User: The target is a polyketide cyclase.

Target sequence: MARYVTTIPSSKTPAEAFAYMADLRNFSEWDRNIIKVEQIEGNGPGLNTVFDITVRGMGGKPSVLRYKTVEFDEHTNILVKGRNTLFTSIDRVTVVPTATGCDVTYDAILTANWIVAPMNLVLGAVFNKVGNAATKGLRRVLA

Starting minibinder: GFSPAQIRKGTLEVYKKMYPVRDDFWKDINKLEDDDDGDGAMKVFDNAMKKVQKLYKKQFKKDKAFLKFVFGPDFDVDSD

In silico complex, binder last:
Amino acid sequence: MARYVTTIPSSKTPAEAFAYMADLRNFSEWDRNIIKVEQIEGNGPGLNTVFDITVRGMGGKPSVLRYKTVEFDEHTNILVKGRNTLFTSIDRVTVVPTATGCDVTYDAILTANWIVAPMNLVLGAVFNKVGNAATKGLRRVLA
Amino acid sequence: GFSPAQIRKGTLEVYKKMYPVRDDFWKDINKLEDDDDGDGAMKVFDNAMKKVQKLYKKQFKKDKAFLKFVFGPDFDVDSD
């Protein structure tokens, strides 16, 4: 299991920041490891919507994780759960109003599933550097 | 193929062989100069994944269907 948490101050309104983060099709704009995002179920962001997210660097070839939005509290909170055969990802985005806009917190957990549990020994350090890179992207798109 | 209990036992055997892979991984990840070098980190992780795939191939060589279930239909189960 690996966890990364980052909080980004934004000059956007809570509604604007939330709408951007809730639409997982925007994921590739701020995380360089995301090759593409395809919506599989639903139309746009929302509860129970499903997106396939293609990620690079998974043992010589890209891998697809299927993400479902399982909490959707408009303008404040999104919880998405991503999975495939190898990994489970649990990502929470929260948005809190501030005097100058909002704070956006991204809380990401990645776990290698039980059939490849030994891979959990190598997740931590990669997740930290990838998270720091993604934080730079988030600062750019939320500015 | 392998029963769930056999898969769990075989996974524990791979786990025992993972410590050199983890040590090489930590050595390689710590050579990256920048703490936000996500591209470099993913390349090091990709190489570690290839080592894990080799350990699984050796441990579960008798069940090619299981290896393709875990690593995908295009996983090369026939090479050494």
């Amino acid at each position: 299991m690996a966890r990364y948490v980052t909080t980004i101050p934004s000059s956007k309104t809570p509604a604007e920041a939330f709408a951007y983060m809730a639409d997982l099709r925007n994921f590739s704009e701020w995380d360089r490891n995301i090759i593409k995002v395809e919506q599989i179920e639903g139309n746009g962001p929302g509860l129970n919507t499903v997106f396939d997210i293609t990620v690079r660097g998974m043992g010589g070839k890209p891998s697809v994780l299927r993400y479902k939005t399982v909490e959707f509290d408009e303008h404040t909170n999104i919880l998405v759960k991503g999975r495939n055969t190898l990994f489970t990802s649990i990502d929470r985005v929260t948005v809190v109003p501030t005097a100058t806009g909002c704070d956006v917190t991204y809380d990401a957990i990645l776990t290698a599933n039980w059939i490849v549990a030994p891979m959990n020994l190598v997740l931590g350090a990669v997740f930290n550097k990838v998270g720091n890179a993604a934080t730079k992207g988030l600062r750019r798109v939320l500015a | 193929g392998f029963s769930p209990a056999q898969i769990r036992k075989g996974t524990l055997e791979v786990y025992k062989k993972m410590y050199p892979v983890r040590d090489d991984f930590w050595k390689d990840i710590n050579k990256l100069e920048d703490d936000d070098d996500g591209d470099g980190a993913m390349k090091v992780f990709d190489n570690a994944m290839k080592k894990v795939q080799k350990l699984y191939k050796k441990q579960f060589k008798k069940d090619k269907a299981f290896l393709k279930f875990v690593f995908g239909p295009d996983f090369d189960v026939d090479s050494d």

Reply: The structures and binding effects are predictions, not measurements, and may be mistaken.

User: What does Phe69Arg do to the binder?

Reply: Phe69, in the binder's third helix, rests against target Thr85. With arginine, the design ranks higher and becomes the current lead. Arg69 only grazes Thr85, but the binder's first helix settles differently: Thr11 meets target Trp114, Tyr15 hydrogen-bonds to that residue's backbone, and Met18 reaches target Val116. Binder Ile7 eases off Trp114, while Thr11 and Val14 leave target Pro118. Position 69 may be exposed enough to prefer a charged side chain.

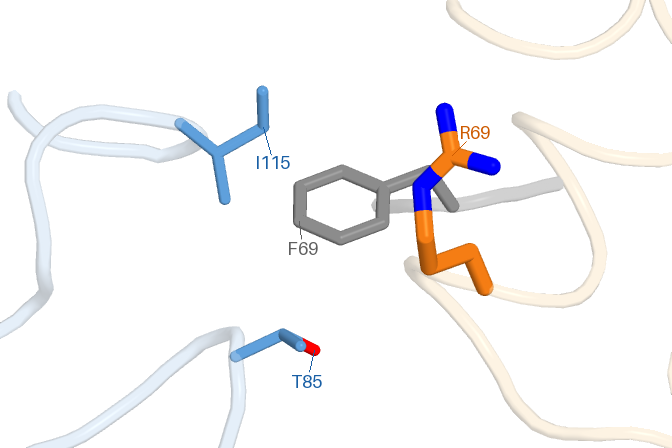
Phe69Arg, with the old side chain in gray, the new one in orange, and target Thr85 and Ile115 in blue. Dashes in these pictures mark polar contacts in a single prediction; only those that persist from model to model count as bonds in the text.

User: What about Arg69Met at the same position?

Reply: Arg69 has just that glancing contact with target Thr85. Replacing it brings a large predicted loss, so arginine stays. Met69 brushes target Thr85 and Ile115, and the binder's first helix trades its new Trp114 and Val116 contacts for target Pro118 and Leu121. Both hydrophobic residues trail arginine, perhaps because they find little to bury against and favor a different seating of the binder.

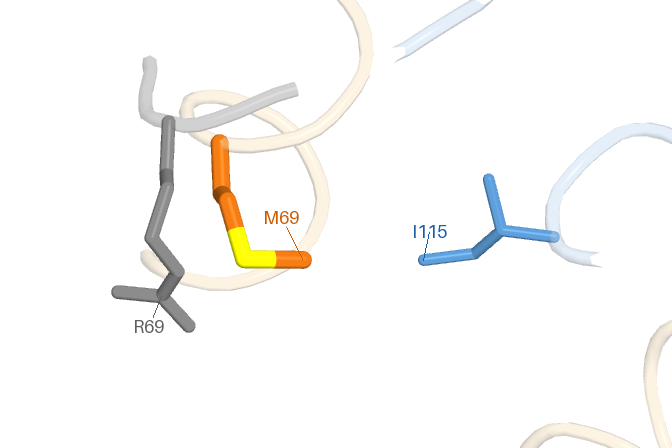
Arg69Met, shown with target Ile115.

User: How does Tyr56Phe fare?

Reply: Tyr56, in the binder's second helix, lies against target Ile115 and hydrogen-bonds to its backbone. Phenylalanine comes out ahead in the prediction and joins the current lead. The hydrogen bond goes, but the ring now touches both Ile115 and Val116 on the target. Binder Thr11 also gains Ile115, and binder Phe25 gains target Ala125. This greasy loop probably suits a plain ring better than one carrying a hydroxyl, which is costly to strip of water.

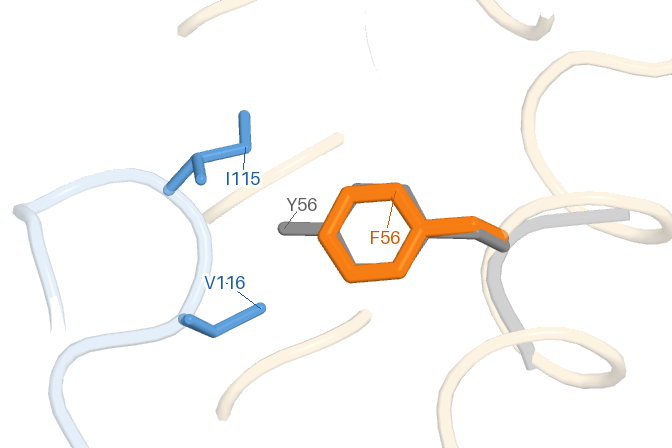
Tyr56Phe beside target Ile115 and Val116.

User: And Asp39Gln?

Reply: Binder Asp39, in the second helix, forms a salt bridge with target Arg32. The design ranks about level with the current lead, which keeps aspartate. Gln39 still leans on Arg32 without the charge pairing, while binder Phe45 gains target Val122 and binder Phe56 loses target Val116. The bridge may be worth little, as is common where water competes for the charges.

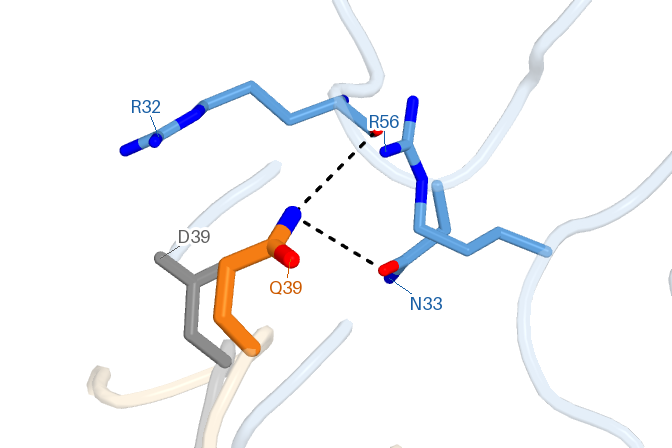
Asp39Gln with target Arg32, Asn33 and Arg56.

User: What happens with Gly38Ala?

Reply: Gly38, early in the binder's second helix, skims target Lys129, Val130 and Ala133. The prediction hardly moves, and the change is left out. Alanine's methyl group sits against Val130, and binder Asp36 picks up Ala133. There seems to be room for a small side chain but little reward for adding one.

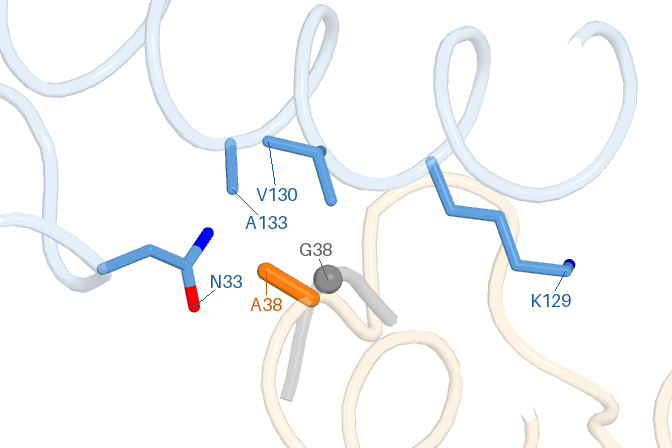
Gly38Ala among target Asn33, Lys129, Val130 and Ala133.

User: What does reversing a charge with Asp39Arg do?

Reply: This again removes the binder aspartate paired with target Arg32. It is expected neither to help nor to hurt, so Asp39 remains. Arg39 lies against Arg32, bringing like charges close, and binder Asp37 makes a backbone hydrogen bond with that target arginine. Binder Phe45 gains target Val122, while Ile29, Leu32 and Asp34 lose target Lys129. These shifts may offset each other, but both substitutions suggest that position 39 needs no particular charge.

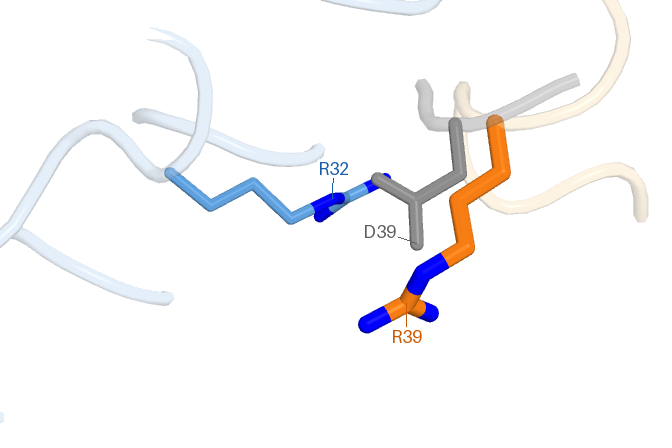
Asp39Arg next to target Arg32.

User: How about Asp74Ser?

Reply: Asp74, in a loop near the binder's end, has a backbone hydrogen bond with target Lys61. The two designs rank about the same, and the current lead stands. Ser74 keeps the bond, presumably because it does not depend on the side chain at this position. Farther away, binder Arg8 touches target Trp114 and binder Tyr15 adds a hydrogen bond to it, with no evident benefit.

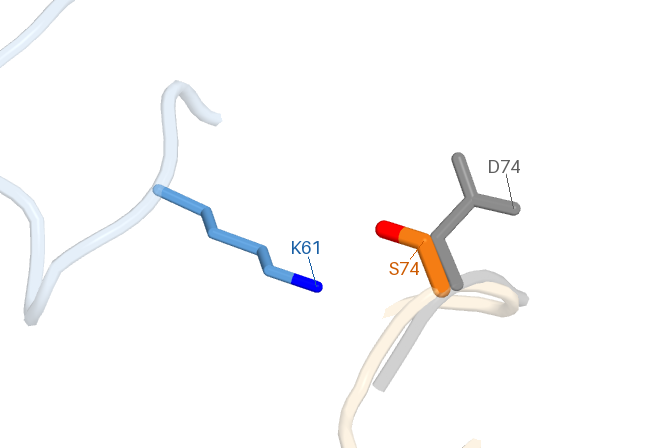
Asp74Ser with target Lys61.

User: What is predicted for Ile7Thr?

Reply: Ile7, in the binder's first helix, makes only faint contact with target Trp114. The result is essentially a tie, and isoleucine is retained. Thr7 has no lasting contact with the target, although binder Phe45 and Phe66 settle against target Val122 and Ile115, respectively. Position 7 is probably too peripheral for this change to matter.

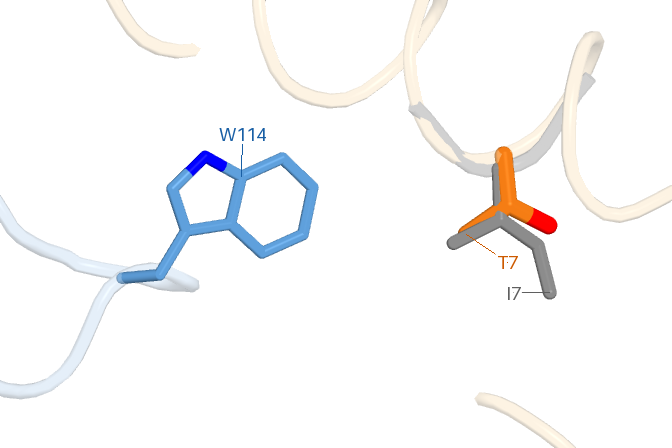
Ile7Thr, shown with target Trp114.

User: Back at position 38, what does Gly38Ile do?

Reply: The binder's glycine sits just within reach of target Lys129, Val130 and Ala133. Isoleucine ranks lower and is not carried forward. It presses against target Arg32, Val130 and Ala133, but the binder's first helix loses the Thr11, Tyr15 and Met18 contacts that arrived with Arg69. Instead, binder Ile7, Val14 and Tyr15 meet target Trp114, Pro118 and Ala117. Since alanine is tolerated, the likely problem is that a bulky, branched side chain nudges the binder out of position.

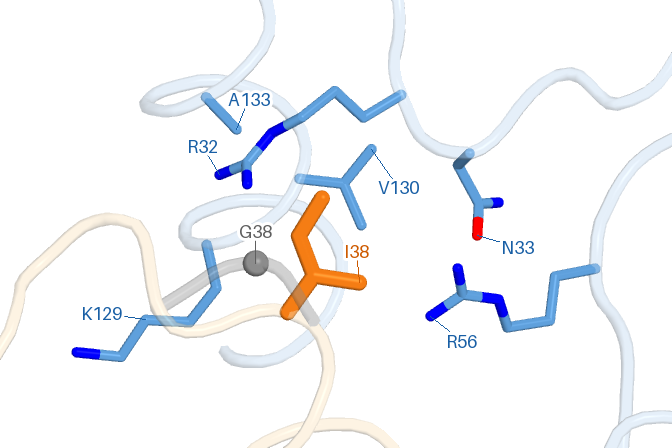
Gly38Ile amid target Arg32, Asn33, Arg56, Lys129, Val130 and Ala133.

User: And Thr11Leu?

Reply: Binder Thr11, in the first helix, nestles against target Trp114 and Ile115. There is no clear predicted gain or loss, so threonine stays. Leucine touches the same pair, and binder Phe45 adds target Val122. The smaller threonine may already cover the useful surface there.

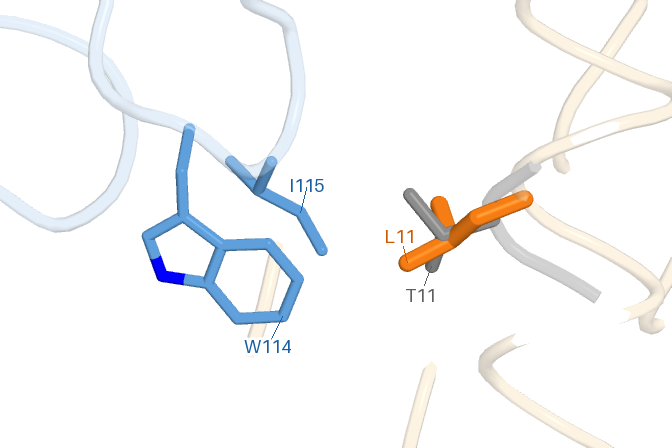
Thr11Leu beside target Trp114 and Ile115.

User: Where does Phe66Ile land?

Reply: Phe66, in the binder's third helix, lightly brushes target Ile115. This design comes out behind in the prediction, and the current lead keeps phenylalanine. Ile66 makes no consistent target contact, and binder Phe56 loses target Val116, though binder Arg69 gains a backbone hydrogen bond with target Thr85. The ring may brace the binder's own fold and help position Phe56, a job that the smaller isoleucine could do less well.

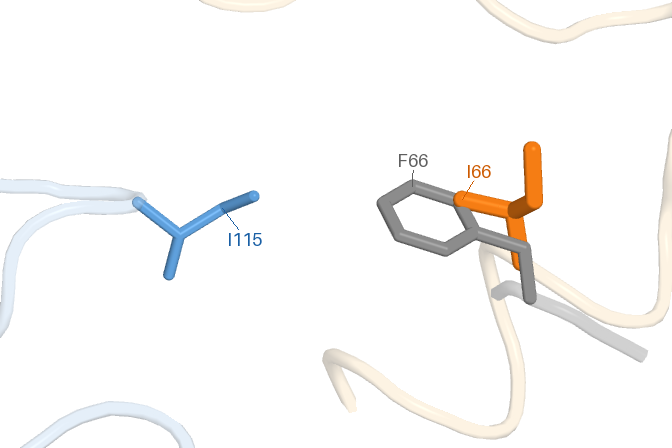
Phe66Ile with target Ile115.

User: What does Arg22Ile do?

Reply: Arg22, in the binder's first helix, lies across target Leu121 and Val122. The change brings a predicted gain and enters the current lead. Ile22 keeps both contacts and adds target Pro118, while binder Phe45 reaches Val122. This face of the target helix is nonpolar, so a compact hydrophobic side chain probably fits better than a long, flexible one bearing a charge.

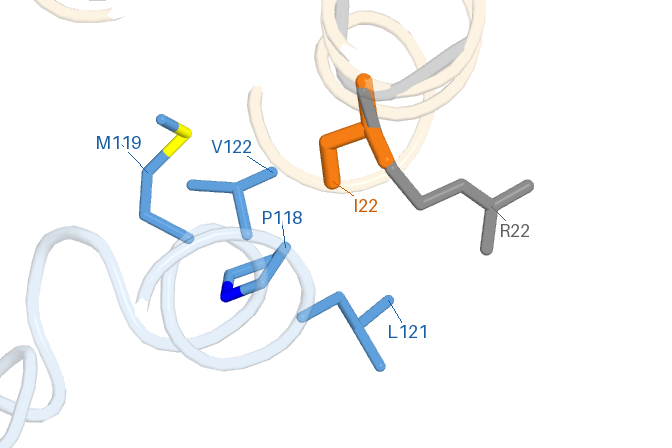
Arg22Ile with target Pro118, Met119, Leu121 and Val122.

User: How does Asp46Ser compare?

Reply: Binder Asp46, in the second helix, touches target Gly57 and Gly59 and hydrogen-bonds to the backbone of Met58, Gly59 and Gly60. Serine ranks about even and is not adopted. It still touches Gly57 and bonds to the backbone of Gly57, Gly59 and Gly60. Glycines leave the main chain accessible, so this target loop can apparently accept either short polar partner.

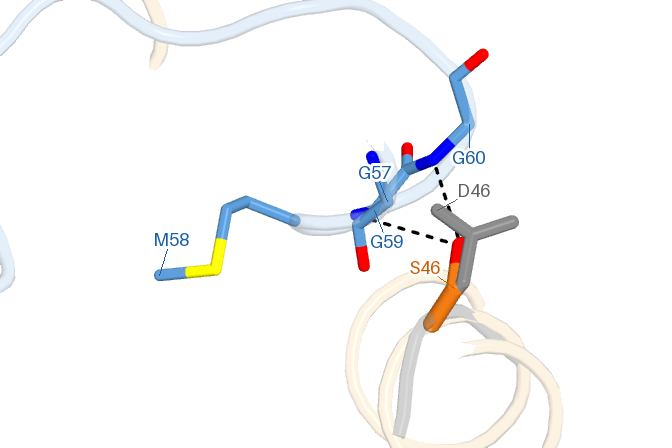
Asp46Ser alongside target Gly57, Met58, Gly59 and Gly60.

User: What about Lys50Met?

Reply: One turn farther along that binder helix, Lys50 rests on target Gly59 and Gly60. The predicted effect is neutral, leaving the current lead as it is. Methionine covers the same glycines, which suggests that the contact comes from lysine's hydrocarbon stem more than its charged tip.

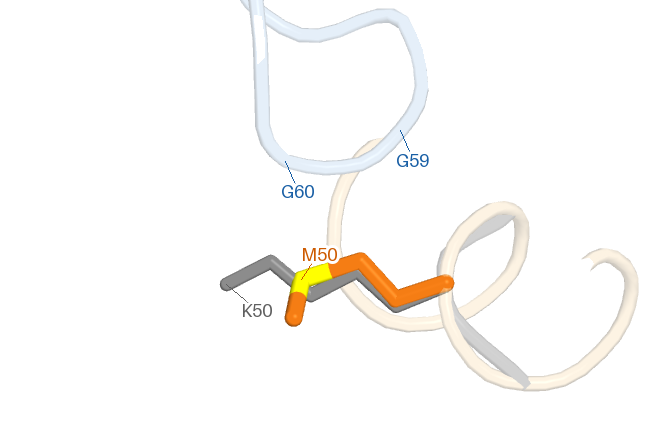
Lys50Met near target Gly59 and Gly60.

User: What happens with Tyr19Phe?

Reply: Tyr19, in the binder's first helix, contacts target Pro118 and Leu121. Neither design comes out clearly ahead, so tyrosine remains. Phe19 holds on to Leu121 but lets go of Pro118. The hydroxyl seems to matter little here, and binder Tyr15, Met18 and Ile22 still cover the proline.

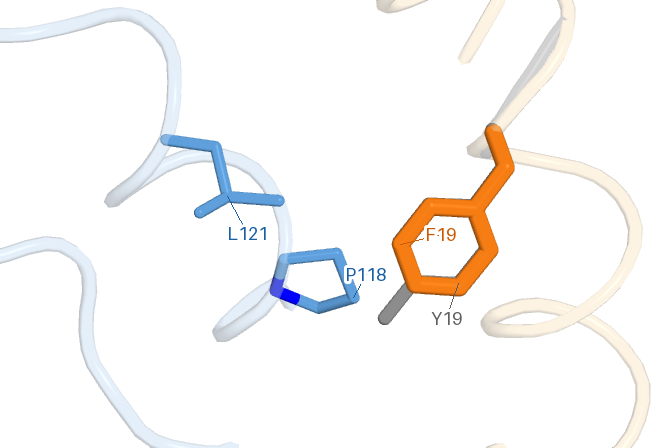
Tyr19Phe with target Pro118 and Leu121.

User: And Trp26Tyr?

Reply: Binder Trp26, also in the first helix, sits against target Ala125. The ranking is effectively unchanged, and tryptophan is kept. Tyr26 touches target Leu121, Val122 and Ala125 and hydrogen-bonds to the Leu121 backbone, while binder Phe45 loses target Met119. The added contacts may simply balance the lost one.

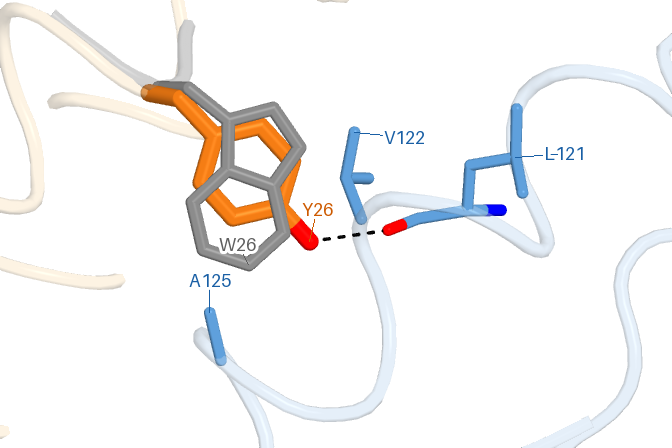
Trp26Tyr beside target Leu121, Val122 and Ala125.

User: Which design is best overall, and what does this target want from a binder?

Reply: The current lead, Arg22Ile + Tyr56Phe + Phe69Arg, ranks far higher than the start, and its interface is predicted with confidence.

Final sequence: GFSPAQIRKGTLEVYKKMYPVIDDFWKDINKLEDDDDGDGAMKVFDNAMKKVQKLFKKQFKKDKAFLKRVFGPDFDVDSD

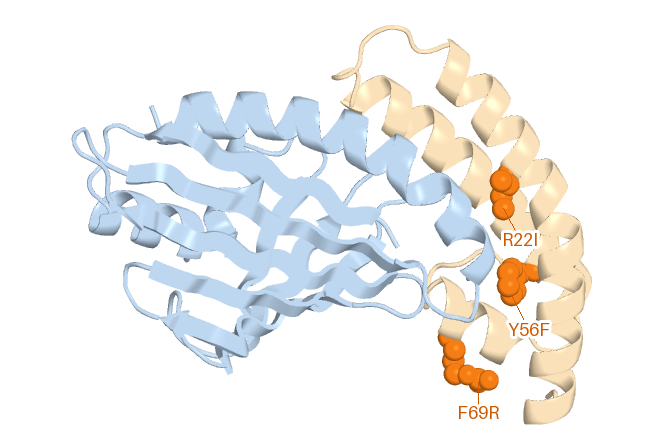
The whole final complex, with the target in pale blue, the binder in pale orange and the side chains that differ from the start as orange spheres.

The predictions favor a broad hydrophobic face against the target stretch from Trp114 to Val126. The binder supplies it through Thr11, Tyr15, Met18, Tyr19, Ile22, Phe25 and Trp26 in the first helix, and Phe45, Met49 and Phe56 in the second. Isoleucine is preferred to arginine at 22, and phenylalanine to tyrosine at 56. At the margin, Phe66 and Arg69 are favored despite little direct contact.

Polar contacts flank this face. A short hydrogen-bonding residue at binder position 46 suits the target's Gly57 to Gly60 loop, which binder Gln53 also bonds to, and binder Asp34 to Asp36 meet target Lys129, Asn132 and Lys136. Positions that are never varied, including that acidic loop and Phe45, are supported by modelled contacts alone. Binder positions 7, 11, 19, 26, 39, 46, 50 and 74 tolerate the alternatives tried without improving.

The predictions argue against methionine or phenylalanine at binder position 69, isoleucine in place of the ring at 66, and bulk at 38, where glycine or alanine fits. They also tend to disfavor changes that loosen the hold of binder Thr11, Tyr15 and Met18 on the target's Trp114 to Val116 loop, even when new contacts form elsewhere.